The target is the NADPH-dependent FMN reductase from Lysinibacillus.

Target sequence: MILILSGSPRKNSINSGLAKYIQNAYEQYNVESLIFDLSSTQLPLFTDEESDYDNENVQKLLKYVEKATSIVICTPEYHNAVSGALKNCLDFLNRDHFFNKKILMFVAGCHGKGGINALNNLRLIMRGVAADVSPQQHVIDGEYFDEEQNLVHEEHQLIVKELIYSLVQFTETKV

Starting minibinder sequence: SKLRRAFIRFFDRLVERNPNLDRKELERALRRFLKQHNASASDRDEIEAFAFKLFAWVMRKRKRERR

Predicted complex (target, then binder):
Amino acid sequence: MILILSGSPRKNSINSGLAKYIQNAYEQYNVESLIFDLSSTQLPLFTDEESDYDNENVQKLLKYVEKATSIVICTPEYHNAVSGALKNCLDFLNRDHFFNKKILMFVAGCHGKGGINALNNLRLIMRGVAADVSPQQHVIDGEYFDEEQNLVHEEHQLIVKELIYSLVQFTETKV
Amino acid sequence: SKLRRAFIRFFDRLVERNPNLDRKELERALRRFLKQHNASASDRDEIEAFAFKLFAWVMRKRKRERR
Repeated sequence: MILILSGSPRKNSINSGLAKYIQNAYEQYNVESLIFDLSSTQLPLFTDEESDYDNENVQKLLKYVEKATSIVICTPEYHNAVSGALKNCLDFLNRDHFFNKKILMFVAGCHGKGGINALNNLRLIMRGVAADVSPQQHVIDGEYFDEEQNLVHEEHQLIVKELIYSLVQFTETKV
Repeated sequence: SKLRRAFIRFFDRLVERNPNLDRKELERALRRFLKQHNASASDRDEIEAFAFKLFAWVMRKRKRERR
């Protein structure tokens, strides 16, 4: 099972649109995936206290991560970094959560700045939890999404498919 | 890679047009695709591995739908 983590806190974000595109592309070939969307599933602020983990949405995050064999992370670029919502989400996770999982990263929405700073920031975060991050990554700015946040640009669609299909290992389709 | 992306476009169309696509049909279509794109030996091996991965997913979906 693939976890798709949509890192934008904004309602109707292009990150939610990209996450949905990815899930549909996986469904096309019967690859199971779940979306954890930070625009619709609100997490408390991480305080590094044990009581943080009593929250039901934190528990939902942990259950999705436990089930996942790979994680696709989508983030906007905010101030050369991932969103604050995504950083907060990742603070509930540690090395044990990322063990034996492959990570694929996308930036959706970089306001014309190229997205590389957010990707570098996310790689640094992933190094802190010893995650196995794909060398492949991609940035898609807002102009390639329509008014309903659908990814509509064919070249970007094919790049996304290439990356997400390469992420899935050949030998296992879990039922 | 441009070749892998071209193959994804090709494979999507192939499965859409051939809902009962079998391995032999895939092998023929794959040979045509690789020749048309002048694929190197290493590119051929990569694309073949990728093609059979996607085909295995198609076959597993069909098996589930029959049961």

All structures and outcomes described here come from a structural model and remain unverified predictions.

## Trial 1: L54W and R60Q

What happens when the binder takes L54W and R60Q, both in helix 3? Predicted binding is far weaker than for the parent, the best design so far and here the starting one. L54 rests against the target's Y165, whereas R60 only grazes the target. Tryptophan may be too bulky at 54, but the variant has no reliable placement from which to judge.

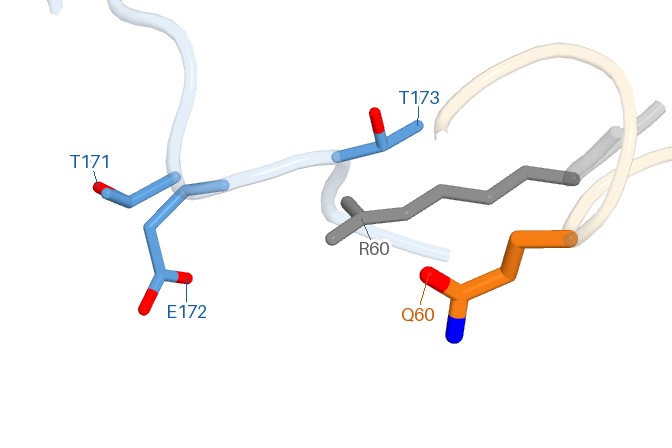
R60Q overlaid on the parent's pose, with the old side chain in gray, the new in orange, and target residues T171, E172 and T173 in blue. Dashes in these pictures mark polar contacts in a single prediction; the description keeps to bonds found in a majority of the models.

## Trial 2: D12S and K53W

How does D12S in helix 1 fare alongside K53W? The pair underperforms in silico. D12 hydrogen-bonds to the target's Q28 and Y29 and forms a salt bridge with its K161; short, neutral serine keeps none of these bonds. W53 trades lysine's hydrogen bonds to the target backbone for packing and a bond to target E172, which may be too little compensation.

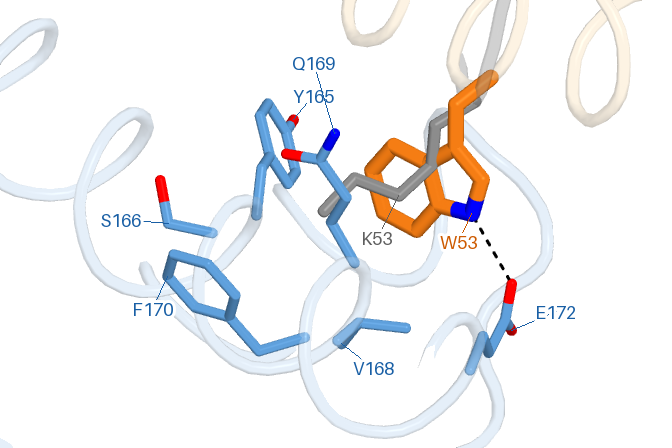
K53W beside target residues including Y165, V168, Q169 and E172.

## Trial 3: R4Y and R9Y

What if two helix 1 arginines change, through R4Y and R9Y? By the model, the variant is much less likely to bind, and its position is uncertain. In the parent, R4 lies against the target's E162 and hydrogen-bonds to S166, while R9 forms a salt bridge with target E154. Removing two positive charges opposite these glutamates plausibly does the damage.

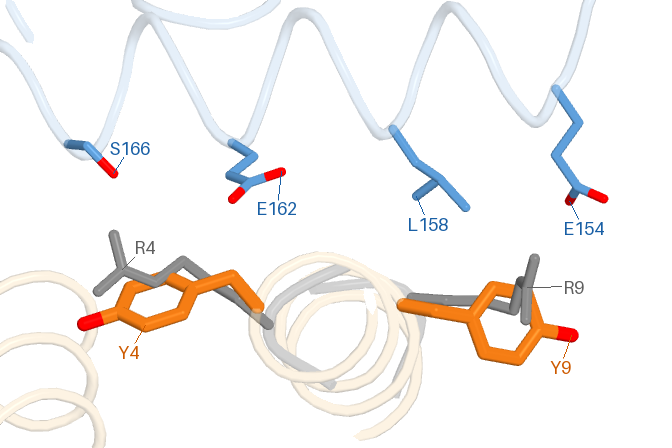
R4Y and R9Y with target E154, L158, E162 and S166.

## Trial 4: R9K and D12N

What do R9K and D12N do together? Predicted affinity decreases sharply, and no dependable complex emerges. Lysine keeps the charge that faces the target's E154, but has less reach than arginine. Asparagine keeps aspartate's shape, but cannot form the salt bridge to target K161. Either difference could matter.

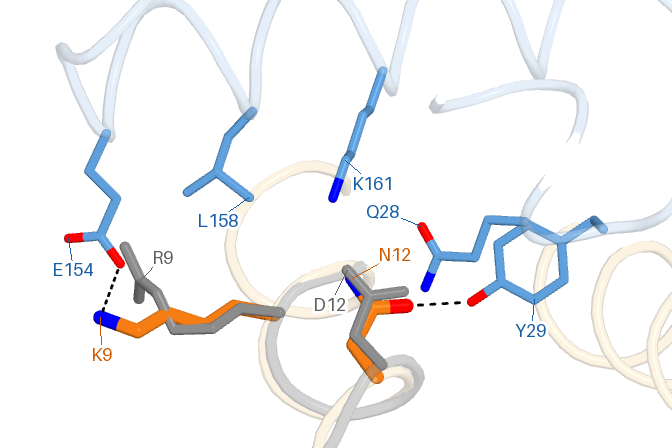
D12N and R9K with target Q28, Y29, E154, L158 and K161.

## Trial 5: R9N, F52S and R60M

Where does R9N lead when joined by F52S and R60M in helix 3? Predicted binding is weaker. N9 still touches the target's L158 but loses the bridge to E154, and the binder's I8 slips off L158. Neither S52 nor M60 steadily touches the target, so the missing bridge is the most visible explanation.

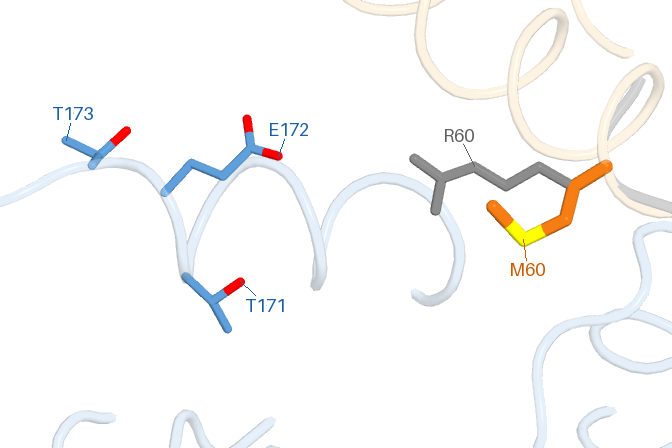
R60M near target T171, E172 and T173.

## Trial 6: K53M and W57Q

What follows from K53M and W57Q, one turn apart on helix 3? The variant outperforms the parent in silico, and both substitutions carry forward. M53 gives up hydrogen bonds to the target backbone and lies along target Y165, V168 and Q169. Q57 sheds much of tryptophan's packing, but stays on the target's Y29 and hydrogen-bonds to E172. The binder's R4 also gains a bond to target Q169. Flexible, uncharged side chains may suit this partly polar patch, though the two substitutions cannot be credited separately.

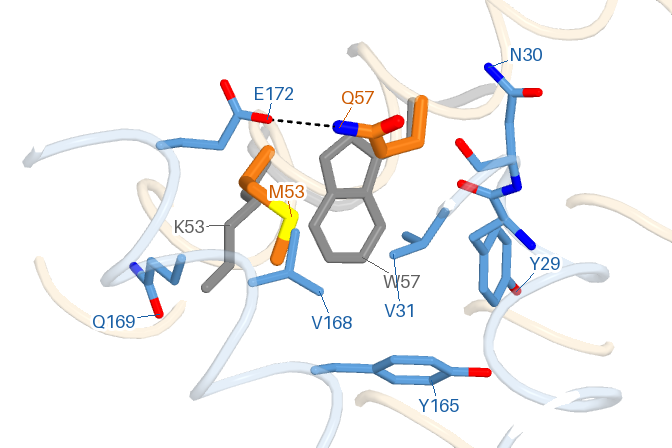
W57Q and K53M among target residues including Y29, Y165, V168, Q169 and E172.

## Trial 7: R5N, R9F and F11H

How does helix 1 respond to R5N, R9F and F11H? Predicted affinity falls steeply, and the model cannot settle on a placement. The parent's R5 and R9 lay their carbon chains on the target's L158 and pair their charges with E162 and E154, respectively. Neither replacement can form a salt bridge, and histidine offers target Y29 a more polar neighbor than F11.

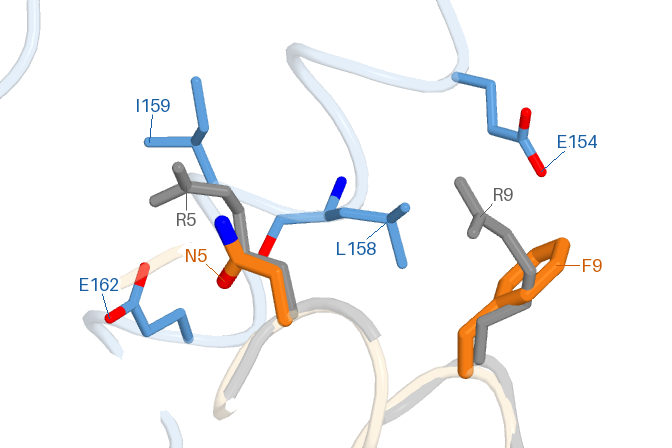
R5N and R9F overlaid on the parent's pose, with target E154, L158, I159 and E162.

## Trial 8: R5L and K61F

What comes of R5L in helix 1 with K61F in helix 3? This variant is less likely to bind, by the model. L5 preserves the packing on target L158, I159 and E162, but not the salt bridge. F61 stays against the target's N30 but loses lysine's hydrogen bond to the E27 backbone. The binder's R4 picks up a bridge to E162, yet loses its bond to Q169, and S1 lets go of E162. Packing alone appears not to replace the polar contacts.

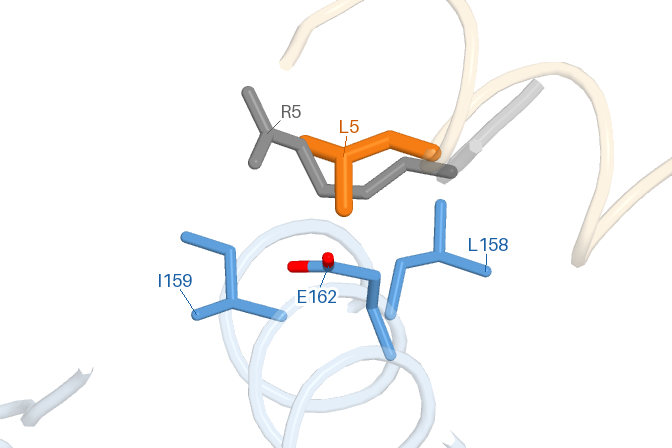
R5L with target L158, I159 and E162.

## Trial 9: L26F and R64K

What is the effect of L26F in helix 2 and R64K in helix 3? Predicted affinity increases, and this becomes the parent. Position 26 has no lasting contact with the target before or after. K64 keeps arginine's hydrogen bond to target N30 but drops its salt bridge with E27, so the contacts do not explain the gain.

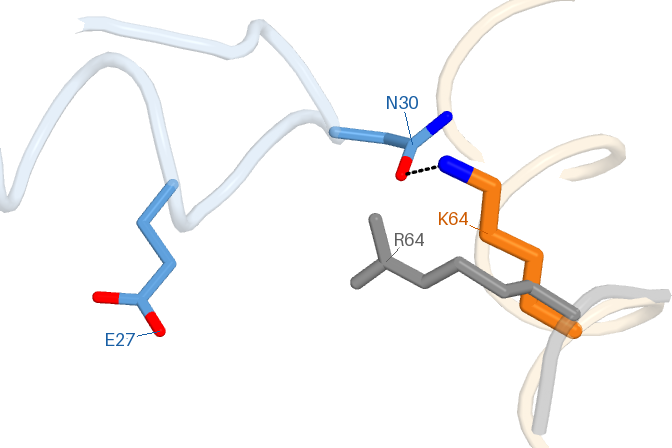
R64K with target E27 and N30.

## Trial 10: F11Y and K61P

How do F11Y and K61P compare with the parent? They underperform badly in silico. Y11 packs on the target's Y29 as phenylalanine does. P61, however, loses contact with target E27 and N30, and the binder's K64 also releases N30, although Q57 gains contacts nearby. Proline lacks the backbone NH that a helix uses, so distortion of helix 3 is a likely cause.

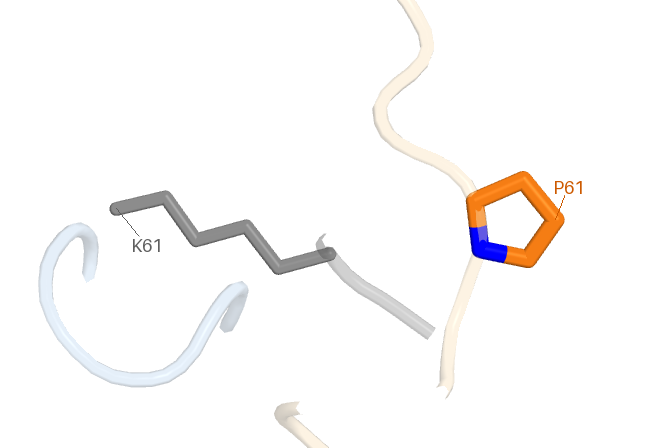
K61P with the old binder overlaid on the new pose, and no target residue near enough to be drawn.

## Trial 11: R5K, F50V and Q57Y

What if the binder takes R5K, F50V and Q57Y? Predicted binding is much weaker, with no trustworthy arrangement of the chains. Lysine shortens the side chain that bridges to target E162, valine removes the ring lying on target Y165 and Q169, and tyrosine replaces the amide bonded to target E172. Any of these could contribute.

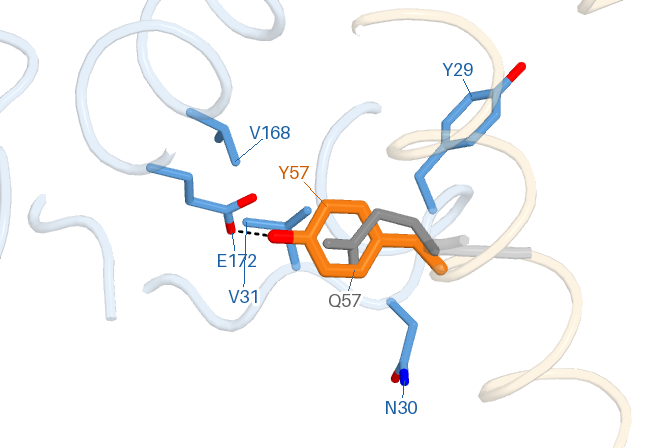
Q57Y with target Y29, N30, V31, V168 and E172.

## Trial 12: D12E and I47V

What do D12E and I47V, each a difference of one carbon, bring about? Predicted affinity decreases. E12 keeps the bridge to the target's K161 and the bond to Y29, but loses the bond to Q28, and the binder's I8 comes off target Y165. Since position 47 has no steady target contact, the result suggests that length matters at 12 as well as charge.

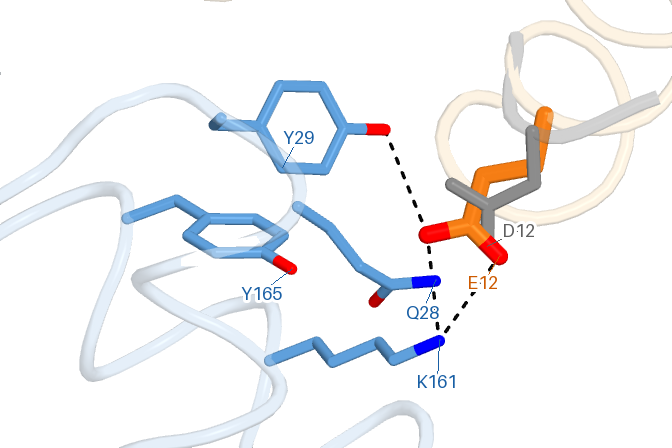
D12E with target Q28, Y29, K161 and Y165.

## Trial 13: R4K, F11I and A49P

How does the combination of R4K, F11I and A49P fare? By the model it is more likely to bind, so all three pass into the parent. K4 keeps the contacts with target E162 and S166 but loses the bond to Q169. I11 takes over the packing on target Y29, and position 49 still only brushes target Q169. The binder's Q57 gains a hydrogen bond to target N30, which may help, but the contacts single out no substitution.

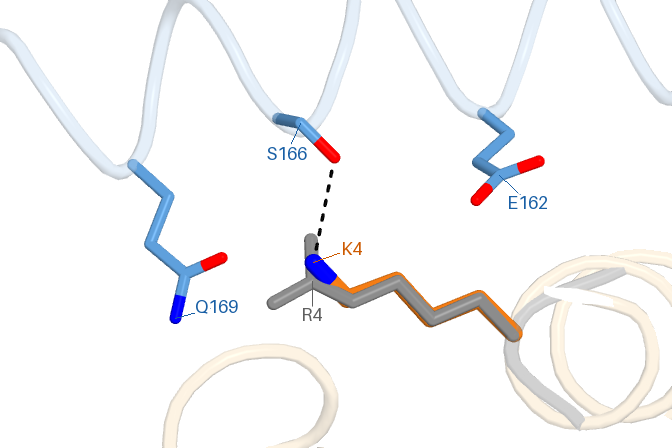
R4K with target E162, S166 and Q169.

## Trial 14: R5E, F50S and R60H

What results from R5E, F50S and R60H? The variant underperforms by a wide margin in silico and cannot be placed reliably. Glutamate at 5 would probably repel the target's E162, which arginine attracts, and serine cannot cover target Y165 as F50 does. R60 hardly reaches the target, making its replacement a less likely cause.

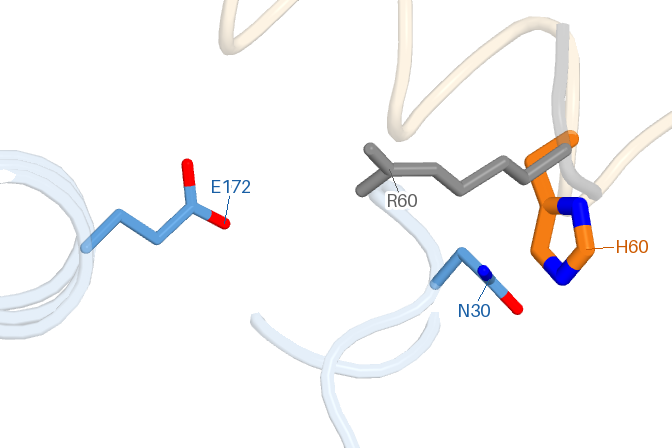
R60H overlaid on the parent's pose, with target N30 and E172.

## Trial 15: I8V and D12L

What happens with I8V and D12L, on neighboring turns of helix 1? Predicted affinity drops greatly, leaving the binding position unresolved. I8 nestles among the target's L158, K161, E162 and Y165, a space valine may underfill. Leucine can make none of D12's bonds to target Q28, Y29 and K161.

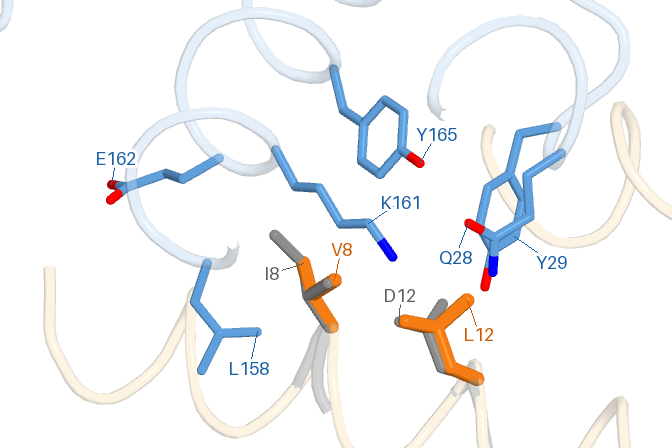
I8V and D12L overlaid on the parent's pose, with target Q28, Y29, L158, K161, E162 and Y165.

## Trial 16: D12L and K61N

And if D12L is paired with K61N? The model makes binding far less likely and finds no convincing complex. Leucine again removes the polar links at 12, while asparagine may be too short to reach the target's E27 backbone as K61 does. Two large predicted losses sharing D12L cast suspicion on it, though it is never tested alone.

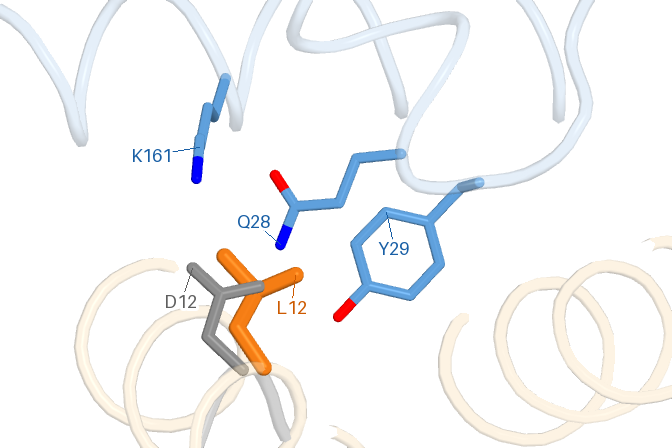
D12L overlaid on the parent's pose, with target Q28, Y29 and K161.

## What this target wants

The best design is the one from trial 13, carrying R4K, F11I, L26F, A49P, K53M, W57Q and R64K. Its predicted binding is far stronger than the starting design's, and its interface is modelled with confidence.

Final sequence: SKLKRAFIRFIDRLVERNPNLDRKEFERALRRFLKQHNASASDRDEIEPFAFMLFAQVMRKRKKERR

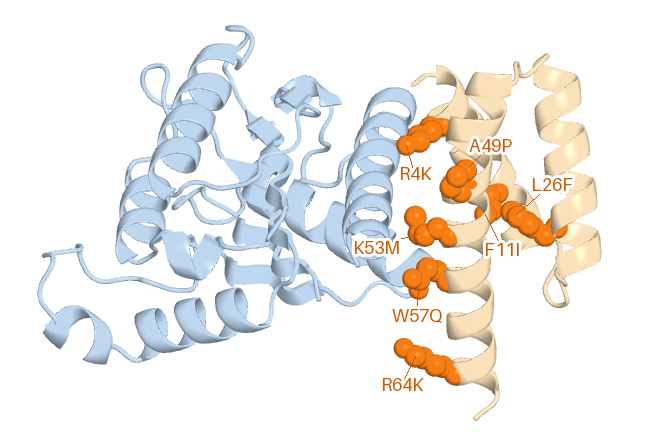
The final complex, with the target in pale blue, the binder in pale orange, and side chains that differ from the start as orange spheres.

On binder helix 1, the predictions favor arginines at 5 and 9, which both cover the target's L158 and bridge to E162 and E154. They favor aspartate at 12, where a short acid can engage target Q28, Y29 and K161 at once. Isoleucines at 8 and 11 supply packing, and lysine at 4 reaches target E162 and S166.

On helix 3, they favor hydrophobic F50, M53, L54 and V58 over the surface formed by target Y29, Y165, V168 and Q169. Polar side chains complete the interface: Q57 bonds to target N30 and E172, K61 to the E27 backbone, and K64 to N30.

The predictions argue against replacing R5, R9 or D12, even with like charges, and against small residues at 50, tryptophan at 54 or proline at 61. Because every trial combines substitutions, each of these preferences is an inference.